Step-by-step redesign of a minibinder against a BON domain-containing protein

The target is a BON domain-containing protein from an unclassified Nakamurella, and the binder is a 93-residue minibinder. The structures and the changes in binding described here are all computed with a model; nothing is measured in the lab.

Target sequence: MTQVAKTSDTDLKNAVVIELSWLPSIDSSHIGVTADDGAITLTGQVHSYPEKVAAGKAALRVKGVHALAQEISVHTKWTTRTDTDIAREAGEALERAVNVPDTIKATVAARVITLTGEATWHYQSTAAAWAVHTIKGVVGVHDRVQIRSGAVLANVKASIQAALVRNARFEGDYITVMTDSGGGITLEGVVRSPGERHQAELVAWSAPGITSITNNLTIQY
Starting binder sequence: MSIVERQIIFVVPNSSLNKKFKNPIAKAMEILIDYLYDEKTVIISNPSEPIFYVDDDDDDDDDDRAYFYFTIKSDLSRSEIQSFISKLAKKLR

Here is the predicted structure of the unmutated complex.
């Protein structure tokens, strides 16, 4: 039986470093790269959010890269722009964008844009994120747009309930799973530890079609 | 230990989507559950649906691939995150 030679972690790391170095829009000199068996971690810092996005995409284009942990921090050079400045530009950008419905709104805190509202199609939320990601001073974009699929929501609730019941970790706990009108899931009830609270949320995130979780579980030791 | 915000991104060949990989985000979450500890803080936000970059480079690559992402804010160590994404990468082969 013939053994197949694997690309070494060193070779993969070097390929990612080379790919980053070719991007004309990125100063990659402060980006760290580590590789472990097809997974890449990017660390360090860049001066704009588009650079962070571009670095991640470049790493994922390299043959043999299947997963990425993005830990790059954005240290914006536009230090005088305020959240109000960013919010105004985000509103204008969303309004002008062709594929963005008027149900999508932006709020800004700590230079992070959060997109909320509803869209029929995923490409509409992607278009909204793309419309705002180049705004000067932005350090992050969080996409919390709900994609409406009402029939799927009942199945999601049932799947989460079944997964929690099967998991011995929650034996004796009382956890209620509720759906909200926005396509999200709310967890309520009582668990025995902070770890159980977090684990219940991760089980809920495993359900297909989830875009938001509200975790209202309380802890009774 | 500090809370660190990390974006996790992974790729699935479009030809495998809805066949071998029916719910890639769910698979990632199943793997992440193995790293839960009572004393850890893990907050998940912004899981994506498939994103296709069919026009992004004109390269000779056959790269019709679906990208998936989510953000975690956690006190998981870098080594725990590296182990998670390595396990995820292995499952995506």
């Amino acid at each position: 039986m013939t053994q197949v030679a694997k690309t070494s972690d060193t070779d993969l790391k070097n390929a990612v470093v080379i790919e980053l170095s070719w991007l004309p829009s990125i100063d990659s000199s402060h980006i760290g790269v580590t590789a472990d068996d097809g997974a890449i971690t990017l660390t360090g810092q860049v001066h704009s959010y588009p650079e962070k996005v571009a670095a991640g995409k470049a790493a994922l284009r390299v043959k043999g890269v299947h997963a990425l942990a993005q830990e790059i921090s954005v240290h914006t050079k536009w230090t005088t722009r305020t959240d109000t400045d960013i919010a105004r530009e985000a509103g204008e950008a969303l309004e002008r964008a062709v594929n963005v419905p008027d149900t999508i709104k932006a709020t800004v805190a700590a230079r992070v844009i959060t997109l909320t509202g509803e869209a029929t199609w995923h490409y509409q939320s992607t278009a909204a994120a793309w419309a705002v990601h180049t705004i000067k001073g932005v350090v992050g974009v969080h996409d919390r747009v709900q994609i409406r699929s009402g029939a799927v929501l009942a199945n999601v609730k049932a799947s989460i309930q079944a997964a929690l019941v099967r998991n011995a970790r929650f034996e004796g706990d009382y956890i209620t799973v509720m759906t909200d009108s926005g396509g999200g899931i709310t967890l309520e009830g009582v668990v025995r530890s902070p770890g159980e609270r977090h684990q219940a949320e991760l089980v809920a995130w495993s359900a297909p079609g989830i875009t938001s979780i509200t975790n209202n579980l309380t802890i009774q030791y | 230990m500090s809370i660190v915000e990390r974006q996790i991104i992974f790729v699935v060949p479009n030809s495998s989507l809805n066949k071998k990989f029916k719910n890639p985000i769910a698979k990632a979450m199943e793997i992440l559950i193995d790293y839960l500890y009572d004393e850890k803080t893990v907050i998940i936000s912004n899981p994506s649906e498939p994103i296709f970059y069919v026009d992004d480079d004109d390269d000779d690559d056959d790269d019709d691939r679906a990208y998936f992402y989510f953000t975690i804010k956690s006190d998981l160590s870098r080594s725990e995150i590296q182990s998670f994404i390595s396990k995820l990468a292995k499952k995506l082969r």

The starting design lies with its first strand along a target strand. The backbones of binder Gln7, Ile9 and Val11 pair with those of target Gln70, Leu68 and His66, while Ile8 and Phe10 touch target Ala69 and Ala67. Arg6 and Arg78 form salt bridges with target Glu71. Helix 2 and the loop after it, including Leu32, Ile44 and Pro47, lean on target Leu202 and Trp205. Helix 3 covers target residues 34 to 39 through Gln82, Ile85, Ser86 and Ala89, and Arg93 ends the chain with a salt bridge to target Asp37. This design is the first template. Each step starts from the current template, which changes only when a variant is predicted to bind better.

The first step is p.Ser86Tyr, on helix 3. Ser86 hydrogen-bonds to target Asp36, both to its backbone and to its side chain. The predicted affinity of the p.Ser86Tyr variant, set against the template, comes out far behind, and the template stays. The model gives no reliable placement for Tyr86, so its contacts cannot be read. Tyrosine is much bulkier than serine, and crowding against this stretch of the target is a likely cause.

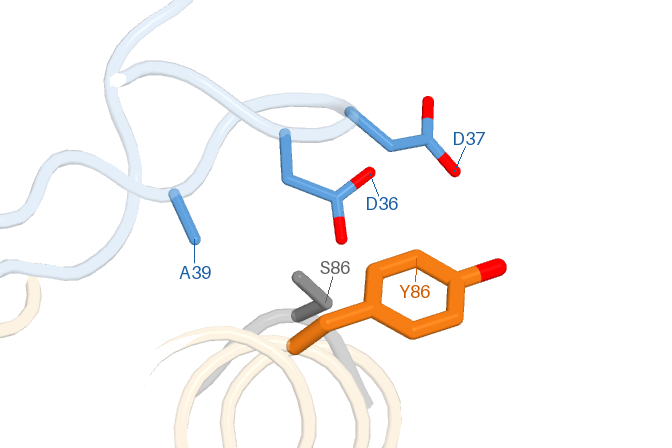
Close-up of p.Ser86Tyr, with the old side chain in gray, the new one in orange and target residues Asp36, Asp37 and Ala39 in blue. Each close-up shows one of several predicted models, with close polar atoms joined by dashes; a bond that most other predictions lack is treated as absent in the text.

The next step joins three replacements, p.Leu32Trp/p.Leu88Tyr/p.Ala89Trp. Leu32, on helix 2, touches target Leu202. On helix 3, Leu88 touches target Ala67, and Ala89 sits against target Gly38 and Ala39. It is the triple variant whose binding to the target is assessed here, and that binding is predicted to be much weaker than the template's. The template is kept. None of the three new side chains has a dependable modelled position. All three are larger than what they replace, so lack of room is plausible, but the step cannot say which one does the harm.

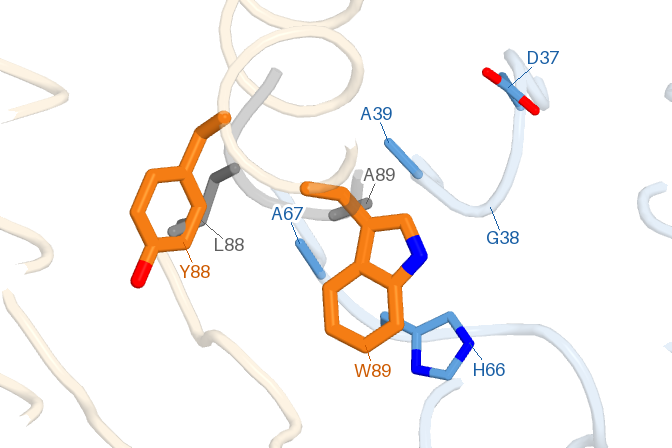
Close-up of p.Leu88Tyr and p.Ala89Trp, with target residues Asp37, Gly38, Ala39, His66 and Ala67.

Now p.Ile44Val, in the loop after helix 2. Ile44 rests on target Leu202 and Trp205. Applied to this binder, p.Ile44Val is predicted to be detrimental to binding the target, and the template does not change. The contacts of Val44 are not resolved with confidence. Valine is slightly smaller than isoleucine, so it probably covers less of this greasy patch.

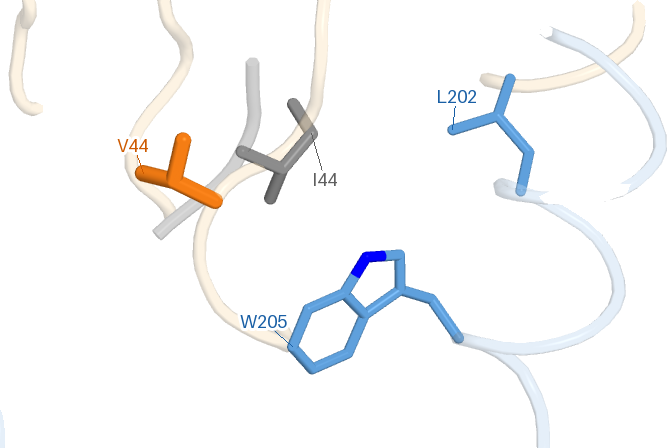
Close-up of p.Ile44Val, with target residues Leu202 and Trp205.

The following step is p.Met29Ile, on helix 2. Met29 touches target Trp205. With p.Met29Ile applied, binding to the target is presumably maintained at about the same level, and the template stays as it is. Ile29 meets target Ser206 instead of Trp205, and elsewhere Glu5 loses its hydrogen bond to target His142. Both side chains are nonpolar and of similar bulk, which may be why the exchange costs so little.

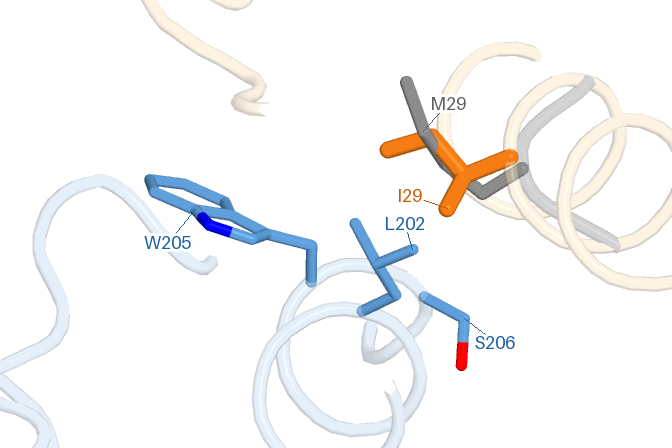
Close-up of p.Met29Ile, with target residues Leu202, Trp205 and Ser206.

At the C-terminal end comes p.Arg93Ile. Arg93 holds target Asp37 with a salt bridge and a side-chain hydrogen bond to its backbone. The predicted affinity of the p.Arg93Ile variant, set against the template, comes out behind, so Arg93 is retained. Ile93 has no trustworthy position in the model. Isoleucine carries no charge, and losing the attraction to Asp37 likely explains the drop.

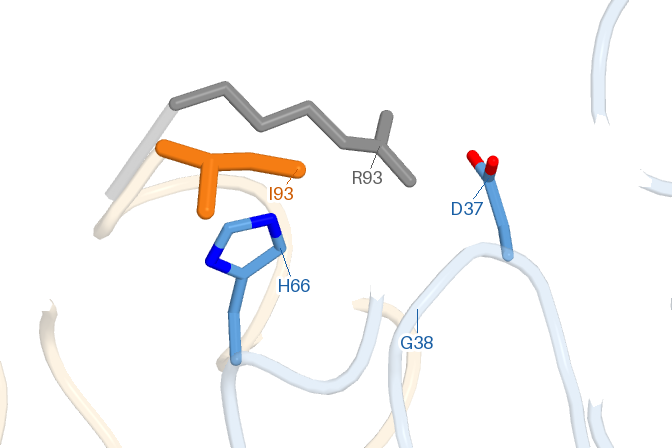
Close-up of p.Arg93Ile, with target residues Asp37, Gly38 and His66.

Three replacements come together next, p.Val11Leu/p.Ile44Tyr/p.Gln82Ser. Val11, on strand 1, touches target His66 and pairs with it backbone to backbone. Ile44 rests on target Leu202 and Trp205, and Gln82, on helix 3, hydrogen-bonds to target Thr34. It is this triple variant whose binding is assessed, and that binding is predicted to be much weaker than the template's. The template remains. No contact can be assigned reliably to any of the new residues. Serine is shorter than glutamine and may not reach Thr34, but the share of each replacement stays unknown.

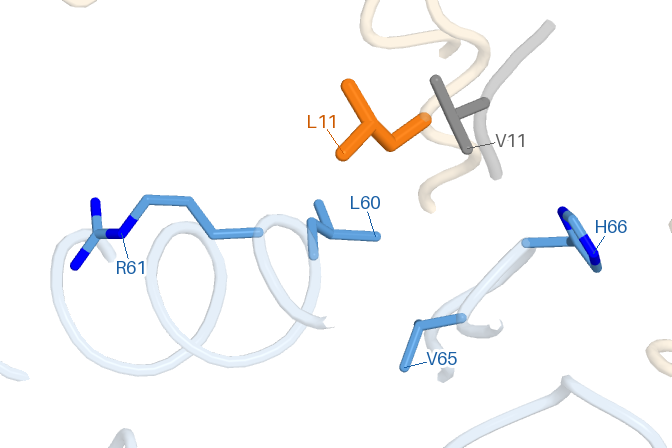
Close-up of p.Val11Leu, with target residues Leu60, Arg61, Val65 and His66.

The next step is p.Asn14Tyr, on helix 1, where Asn14 has no lasting contact with the target. Applied to this binder, p.Asn14Tyr is predicted to be beneficial for binding the target, and the variant becomes the new template. Tyr14 has no steady contact of its own either, but the whole pose shifts. Arg78 now touches target Thr41, Gln82 hydrogen-bonds to the backbone of target Thr34, and Ile85 reaches target Ala67. In exchange, Glu5 lets go of target His142, Asn23 of Pro208 and Ile33 of Leu202. The contacts do not show why the balance is favorable.

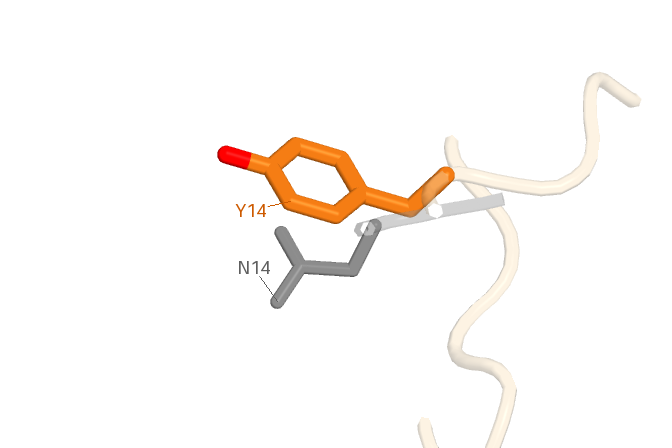
Close-up of p.Asn14Tyr, with no target residue near enough to be drawn.

Position 86 returns with p.Ser86Ala. In the current template the side chain of Ser86 hydrogen-bonds to the backbones of target Asp36 and Asp37. With p.Ser86Ala applied, binding to the target is presumably enhanced, and Ala86 is carried forward. Ala86 makes only faint contact with Asp36, Asp37 and Ala39, while the pose shifts again and Tyr14 comes to rest on target His198. A gain despite lost hydrogen bonds is not explained by the contacts at position 86 itself. Alanine is at least small enough to avoid the bulk that tyrosine brought here.

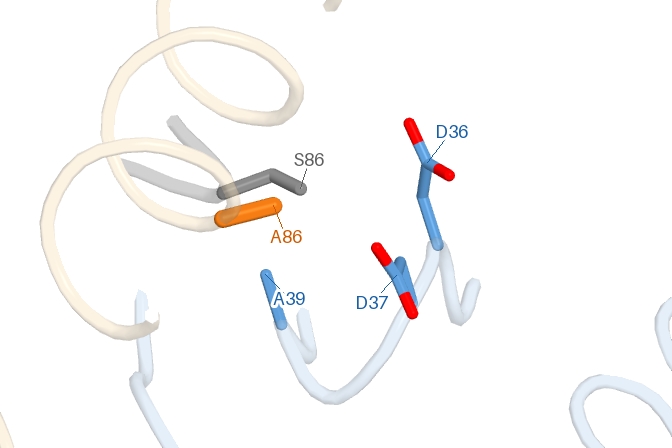
Close-up of p.Ser86Ala, with target residues Asp36, Asp37 and Ala39.

Then comes p.Asn18Arg/p.Asp62Ser/p.Arg93Trp. Asn18, on helix 1, hydrogen-bonds to target Arg197. Asp62, in a loop, has no steady contact. Arg93 now touches and hydrogen-bonds to target His66. The predicted affinity of this triple variant, set against the template, comes out about even, and none of the three replacements is kept. Arg18 and Ser62 have no steady contact, Trp93 still touches His66, and Ile85 loses target Ala69 as the pose moves. Two aromatic rings can pack together, which may help Trp93 stand in for arginine in this setting.

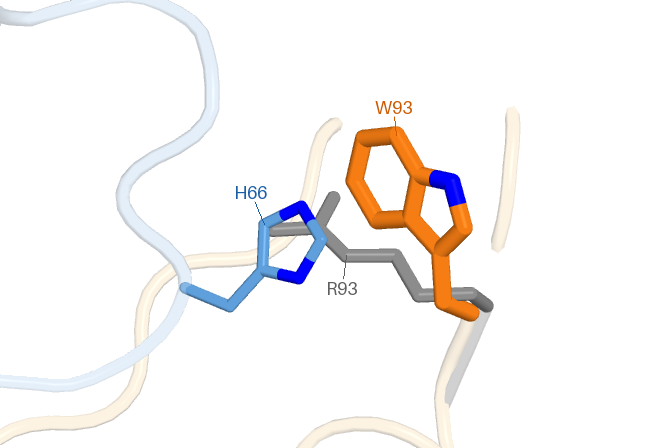
Close-up of p.Arg93Trp, with target residue His66.

On strand 1, the step is p.Ile8Leu. Ile8 touches target Ala69. It is the p.Ile8Leu variant whose binding to the target is assessed here, and that binding is predicted to be far weaker than the template's, so Ile8 stays. Leu8 still touches Ala69, though Lys90 loses its contact with target Asp37. These contacts hardly account for so large a fall. Isoleucine, branched next to the backbone, generally suits strands better than leucine, which may contribute.

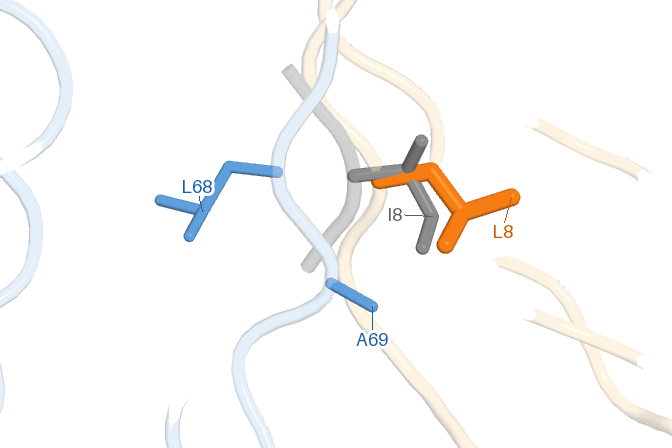
Close-up of p.Ile8Leu, with target residues Leu68 and Ala69.

One residue along is p.Ile9Val. Ile9 touches target Leu60 and Leu68 and pairs with Leu68 through the backbone. Applied to this binder, p.Ile9Val is predicted to be roughly neutral for binding the target, and Ile9 remains in the template. Val9 keeps the backbone pairing and the contact with Leu60 but gives up the side-chain contact with Leu68. Valine is also nonpolar and only a little smaller, a likely reason the change is tolerated.

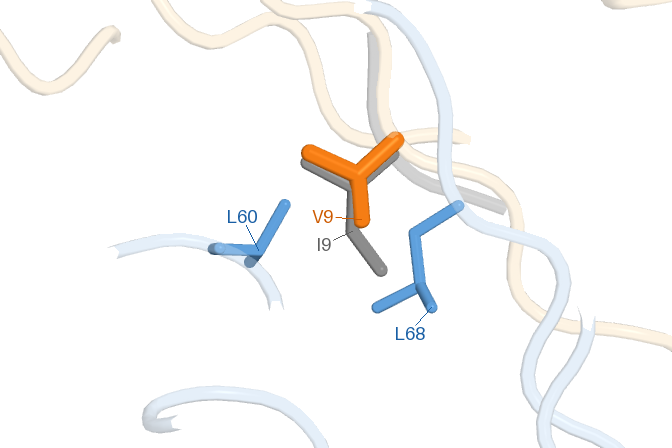
Close-up of p.Ile9Val, with target residues Leu60 and Leu68.

In the loop after helix 2, the replacement is p.Glu49Gln. Glu49 only grazes target His122 and Thr126. With p.Glu49Gln applied, binding to the target is presumably maintained, with little change either way, and the template keeps Glu49. Gln49 settles on His122 and hydrogen-bonds to target Asp143. Removing a negative charge probably makes it easier to approach Asp143, yet the added contacts bring no clear predicted gain.

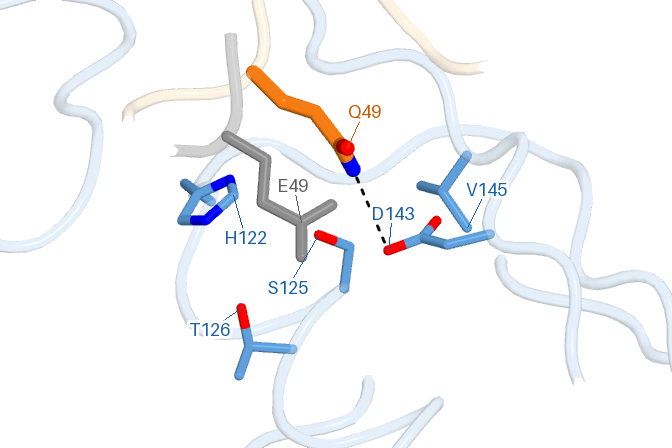
Close-up of p.Glu49Gln, with target residues His122, Ser125, Thr126, Asp143 and Val145.

On strand 3, the step is p.Tyr67His. Tyr67 touches target Leu60. The predicted affinity of the p.Tyr67His variant, set against the template, comes out far behind, and Tyr67 is retained. His67 still touches Leu60, so the list of contacts alone does not reveal the loss. Histidine is smaller and more polar than tyrosine, and probably a poorer partner for a greasy leucine.

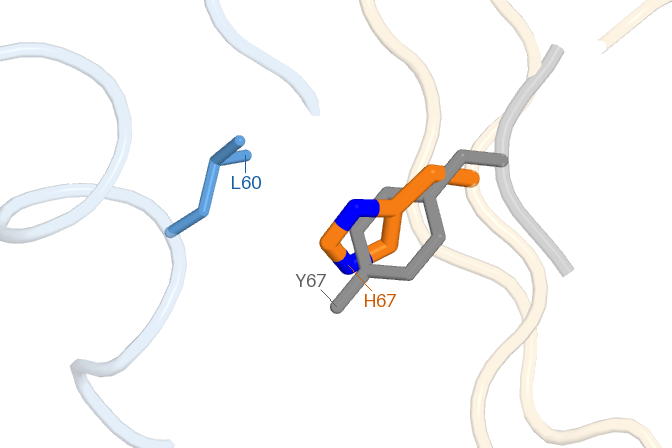
Close-up of p.Tyr67His, with target residue Leu60.

Another triple follows, p.Val11Thr/p.Pro50Met/p.Gln82Phe. Val11 touches target Leu60 and His66 and pairs with His66 through the backbone. Pro50, in a loop, touches target Trp205. Gln82 forms a network of hydrogen bonds with target Thr34, Ala39 and Thr41 and lies against Asp36. It is this combined variant whose binding is assessed, and that binding is predicted to be much weaker than the template's. The template stands. The new side chains cannot be placed with any certainty. The side chain of phenylalanine cannot hydrogen-bond as glutamine's does, a likely part of the loss, though the other two replacements may share in it.

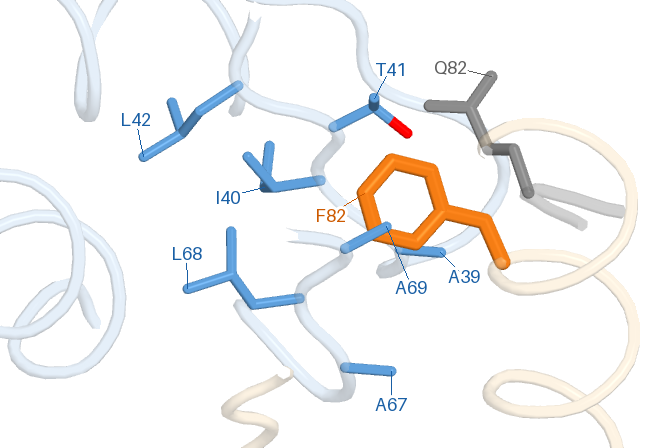
Close-up of p.Gln82Phe, with target residues Ala39, Ile40, Thr41, Leu42, Ala67, Leu68 and Ala69.

The next three replacements are p.Gln7Glu/p.Glu49Lys/p.Arg78Ser. Gln7 pairs with target Gln70 through the backbone, and Glu49 only grazes target His122 and Thr126. Arg78 touches target Thr41 and Thr43 and forms a salt bridge with Glu71. Applied to this binder, the trio is predicted to be beneficial for binding the target, and all three replacements enter the new template. Glu7 keeps the backbone pairing, and Ser78 keeps a hydrogen bond to Glu71. Lys49 touches His122 and Ile147 and forms a salt bridge with Asp143. That new pairing of opposite charges may well help, but the step does not separate the three.

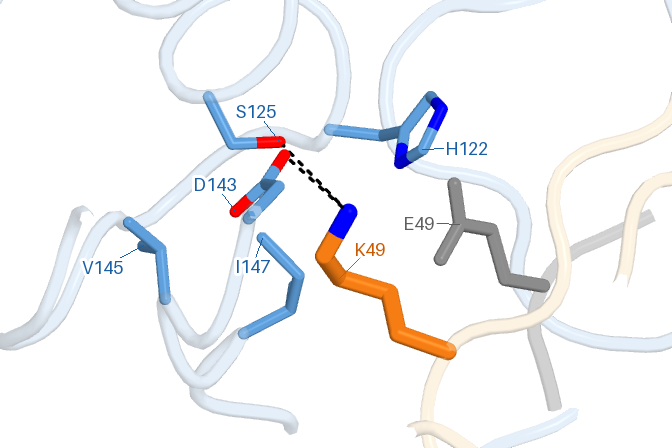
Close-up of p.Glu49Lys, with target residues His122, Ser125, Asp143, Val145 and Ile147.

From this template the step is p.Ile9Thr/p.Tyr14Leu/p.Asn23Tyr. Ile9 touches target Leu60 and Leu68 and pairs with Leu68. Tyr14 now lies on target His198, Glu201 and Leu202, with a hydrogen bond to Glu201. Asn23 touches target Thr214 and hydrogen-bonds to the backbone of Asn215. With all three applied, binding to the target is presumably maintained at nearly the same level, and the template is unchanged. Thr9 keeps Leu60 and the backbone pairing, Leu14 and Tyr23 hold no steady contact, and Ile25 loses target Trp205. Why so many lost contacts cost so little is not clear from the model.

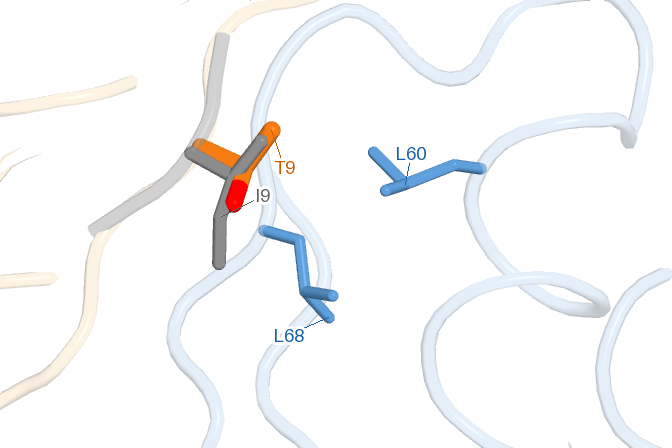
Close-up of p.Ile9Thr, with target residues Leu60 and Leu68.

A loop residue away from the target is next, p.Asp75Thr. Asp75 has no steady contact. The predicted affinity of the p.Asp75Thr variant, set against the template, comes out about even, and Asp75 stays. Thr75 does not touch the target either, and the one listed change is that Val11 loses Leu60. A position this remote probably has little direct say in binding.

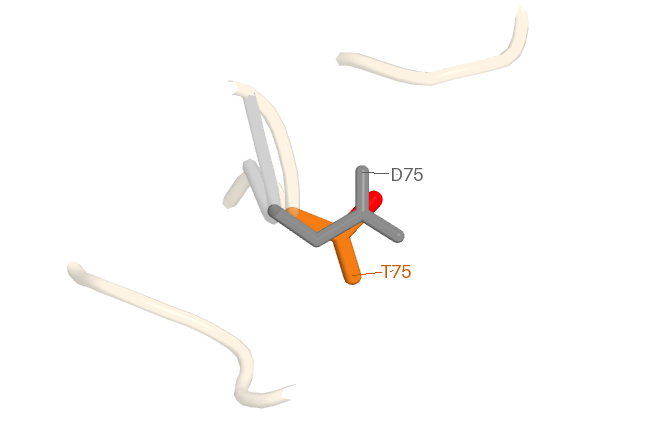
Close-up of p.Asp75Thr, with no target residue near enough to be drawn.

The next step is p.Arg6Tyr/p.Tyr14Val/p.Lys49Leu. Arg6 forms a salt bridge with target Glu71. Tyr14 lies on target His198, Glu201 and Leu202, and Lys49 forms a salt bridge with target Asp143. It is this triple variant whose binding is assessed, and that binding is predicted to be weaker than the template's, which is therefore kept. Tyr6 still touches Glu71 and Leu49 still touches His122, but Val14 has no steady contact. The pose shifts, Glu7 gains a salt bridge with target Lys52, and Ile25 loses Trp205. Two positive charges facing acidic residues are gone, a probable cause, although the replacements are not tested apart.

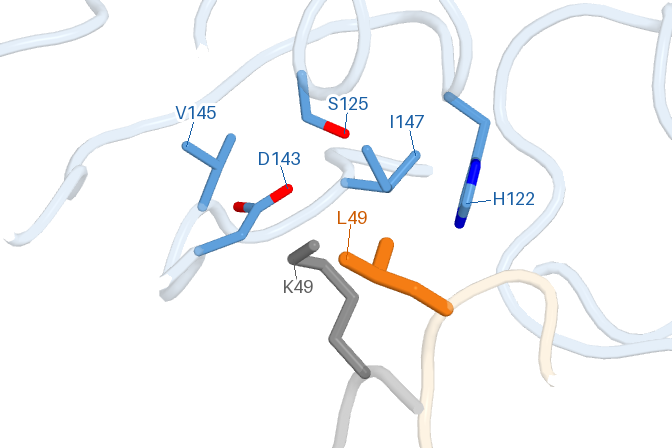
Close-up of p.Lys49Leu, with target residues His122, Ser125, Asp143, Val145 and Ile147.

The best design overall is therefore the last template, which carries p.Gln7Glu/p.Asn14Tyr/p.Glu49Lys/p.Arg78Ser/p.Ser86Ala. Its binding is predicted to be far stronger than that of the starting design.

Final binder sequence: MSIVEREIIFVVPYSSLNKKFKNPIAKAMEILIDYLYDEKTVIISNPSKPIFYVDDDDDDDDDDRAYFYFTIKSDLSSSEIQSFIAKLAKKLR

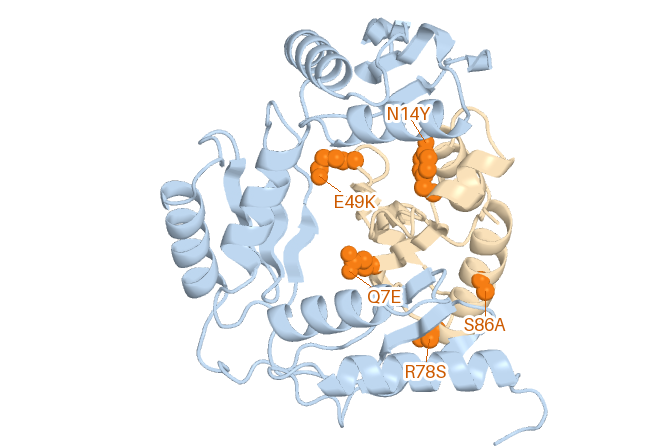
The whole final complex, with the target in pale blue, the binder in pale orange and the side chains that differ from the start as orange spheres.

What this target wants, as far as the predictions go, begins with strand 1. Positions 7, 9 and 11 pair with the target strand through the backbone, and nonpolar side chains at 8 to 11 cover Leu60 and Ala67 to Ala69. Isoleucine is strongly favored over leucine at 8, while 9 is more forgiving: valine alone is tolerated, and so is threonine in company. Tyrosine at 67 is clearly preferred to histidine beside Leu60.

The acidic residues of the target appear to favor positive partners: Arg6 near Glu71, Lys49 near Asp143 and Lys90 near Asp37. The evidence at 6 and 49 comes from combined replacements, and Ser78 shows that a salt bridge to Glu71 can be given up in a successful combination. At 93, isoleucine is disfavored in the starting pose, whereas tryptophan is tolerated later alongside other changes.

On helix 3, glutamine at 82 is worth keeping for its hydrogen bonds, though both variants that lose it change other positions too. Position 86 favors a small side chain, with alanine ahead of serine and tyrosine far behind. Near target Leu202 and Trp205, isoleucine at 44 is preferred to valine, while 29 accepts either methionine or isoleucine. Tyrosine at 14 helps when it replaces asparagine, yet leucine there is tolerated in one combination. The predictions advise against adding bulk on helix 3 where it faces the target, and against judging a replacement by its number of contacts alone.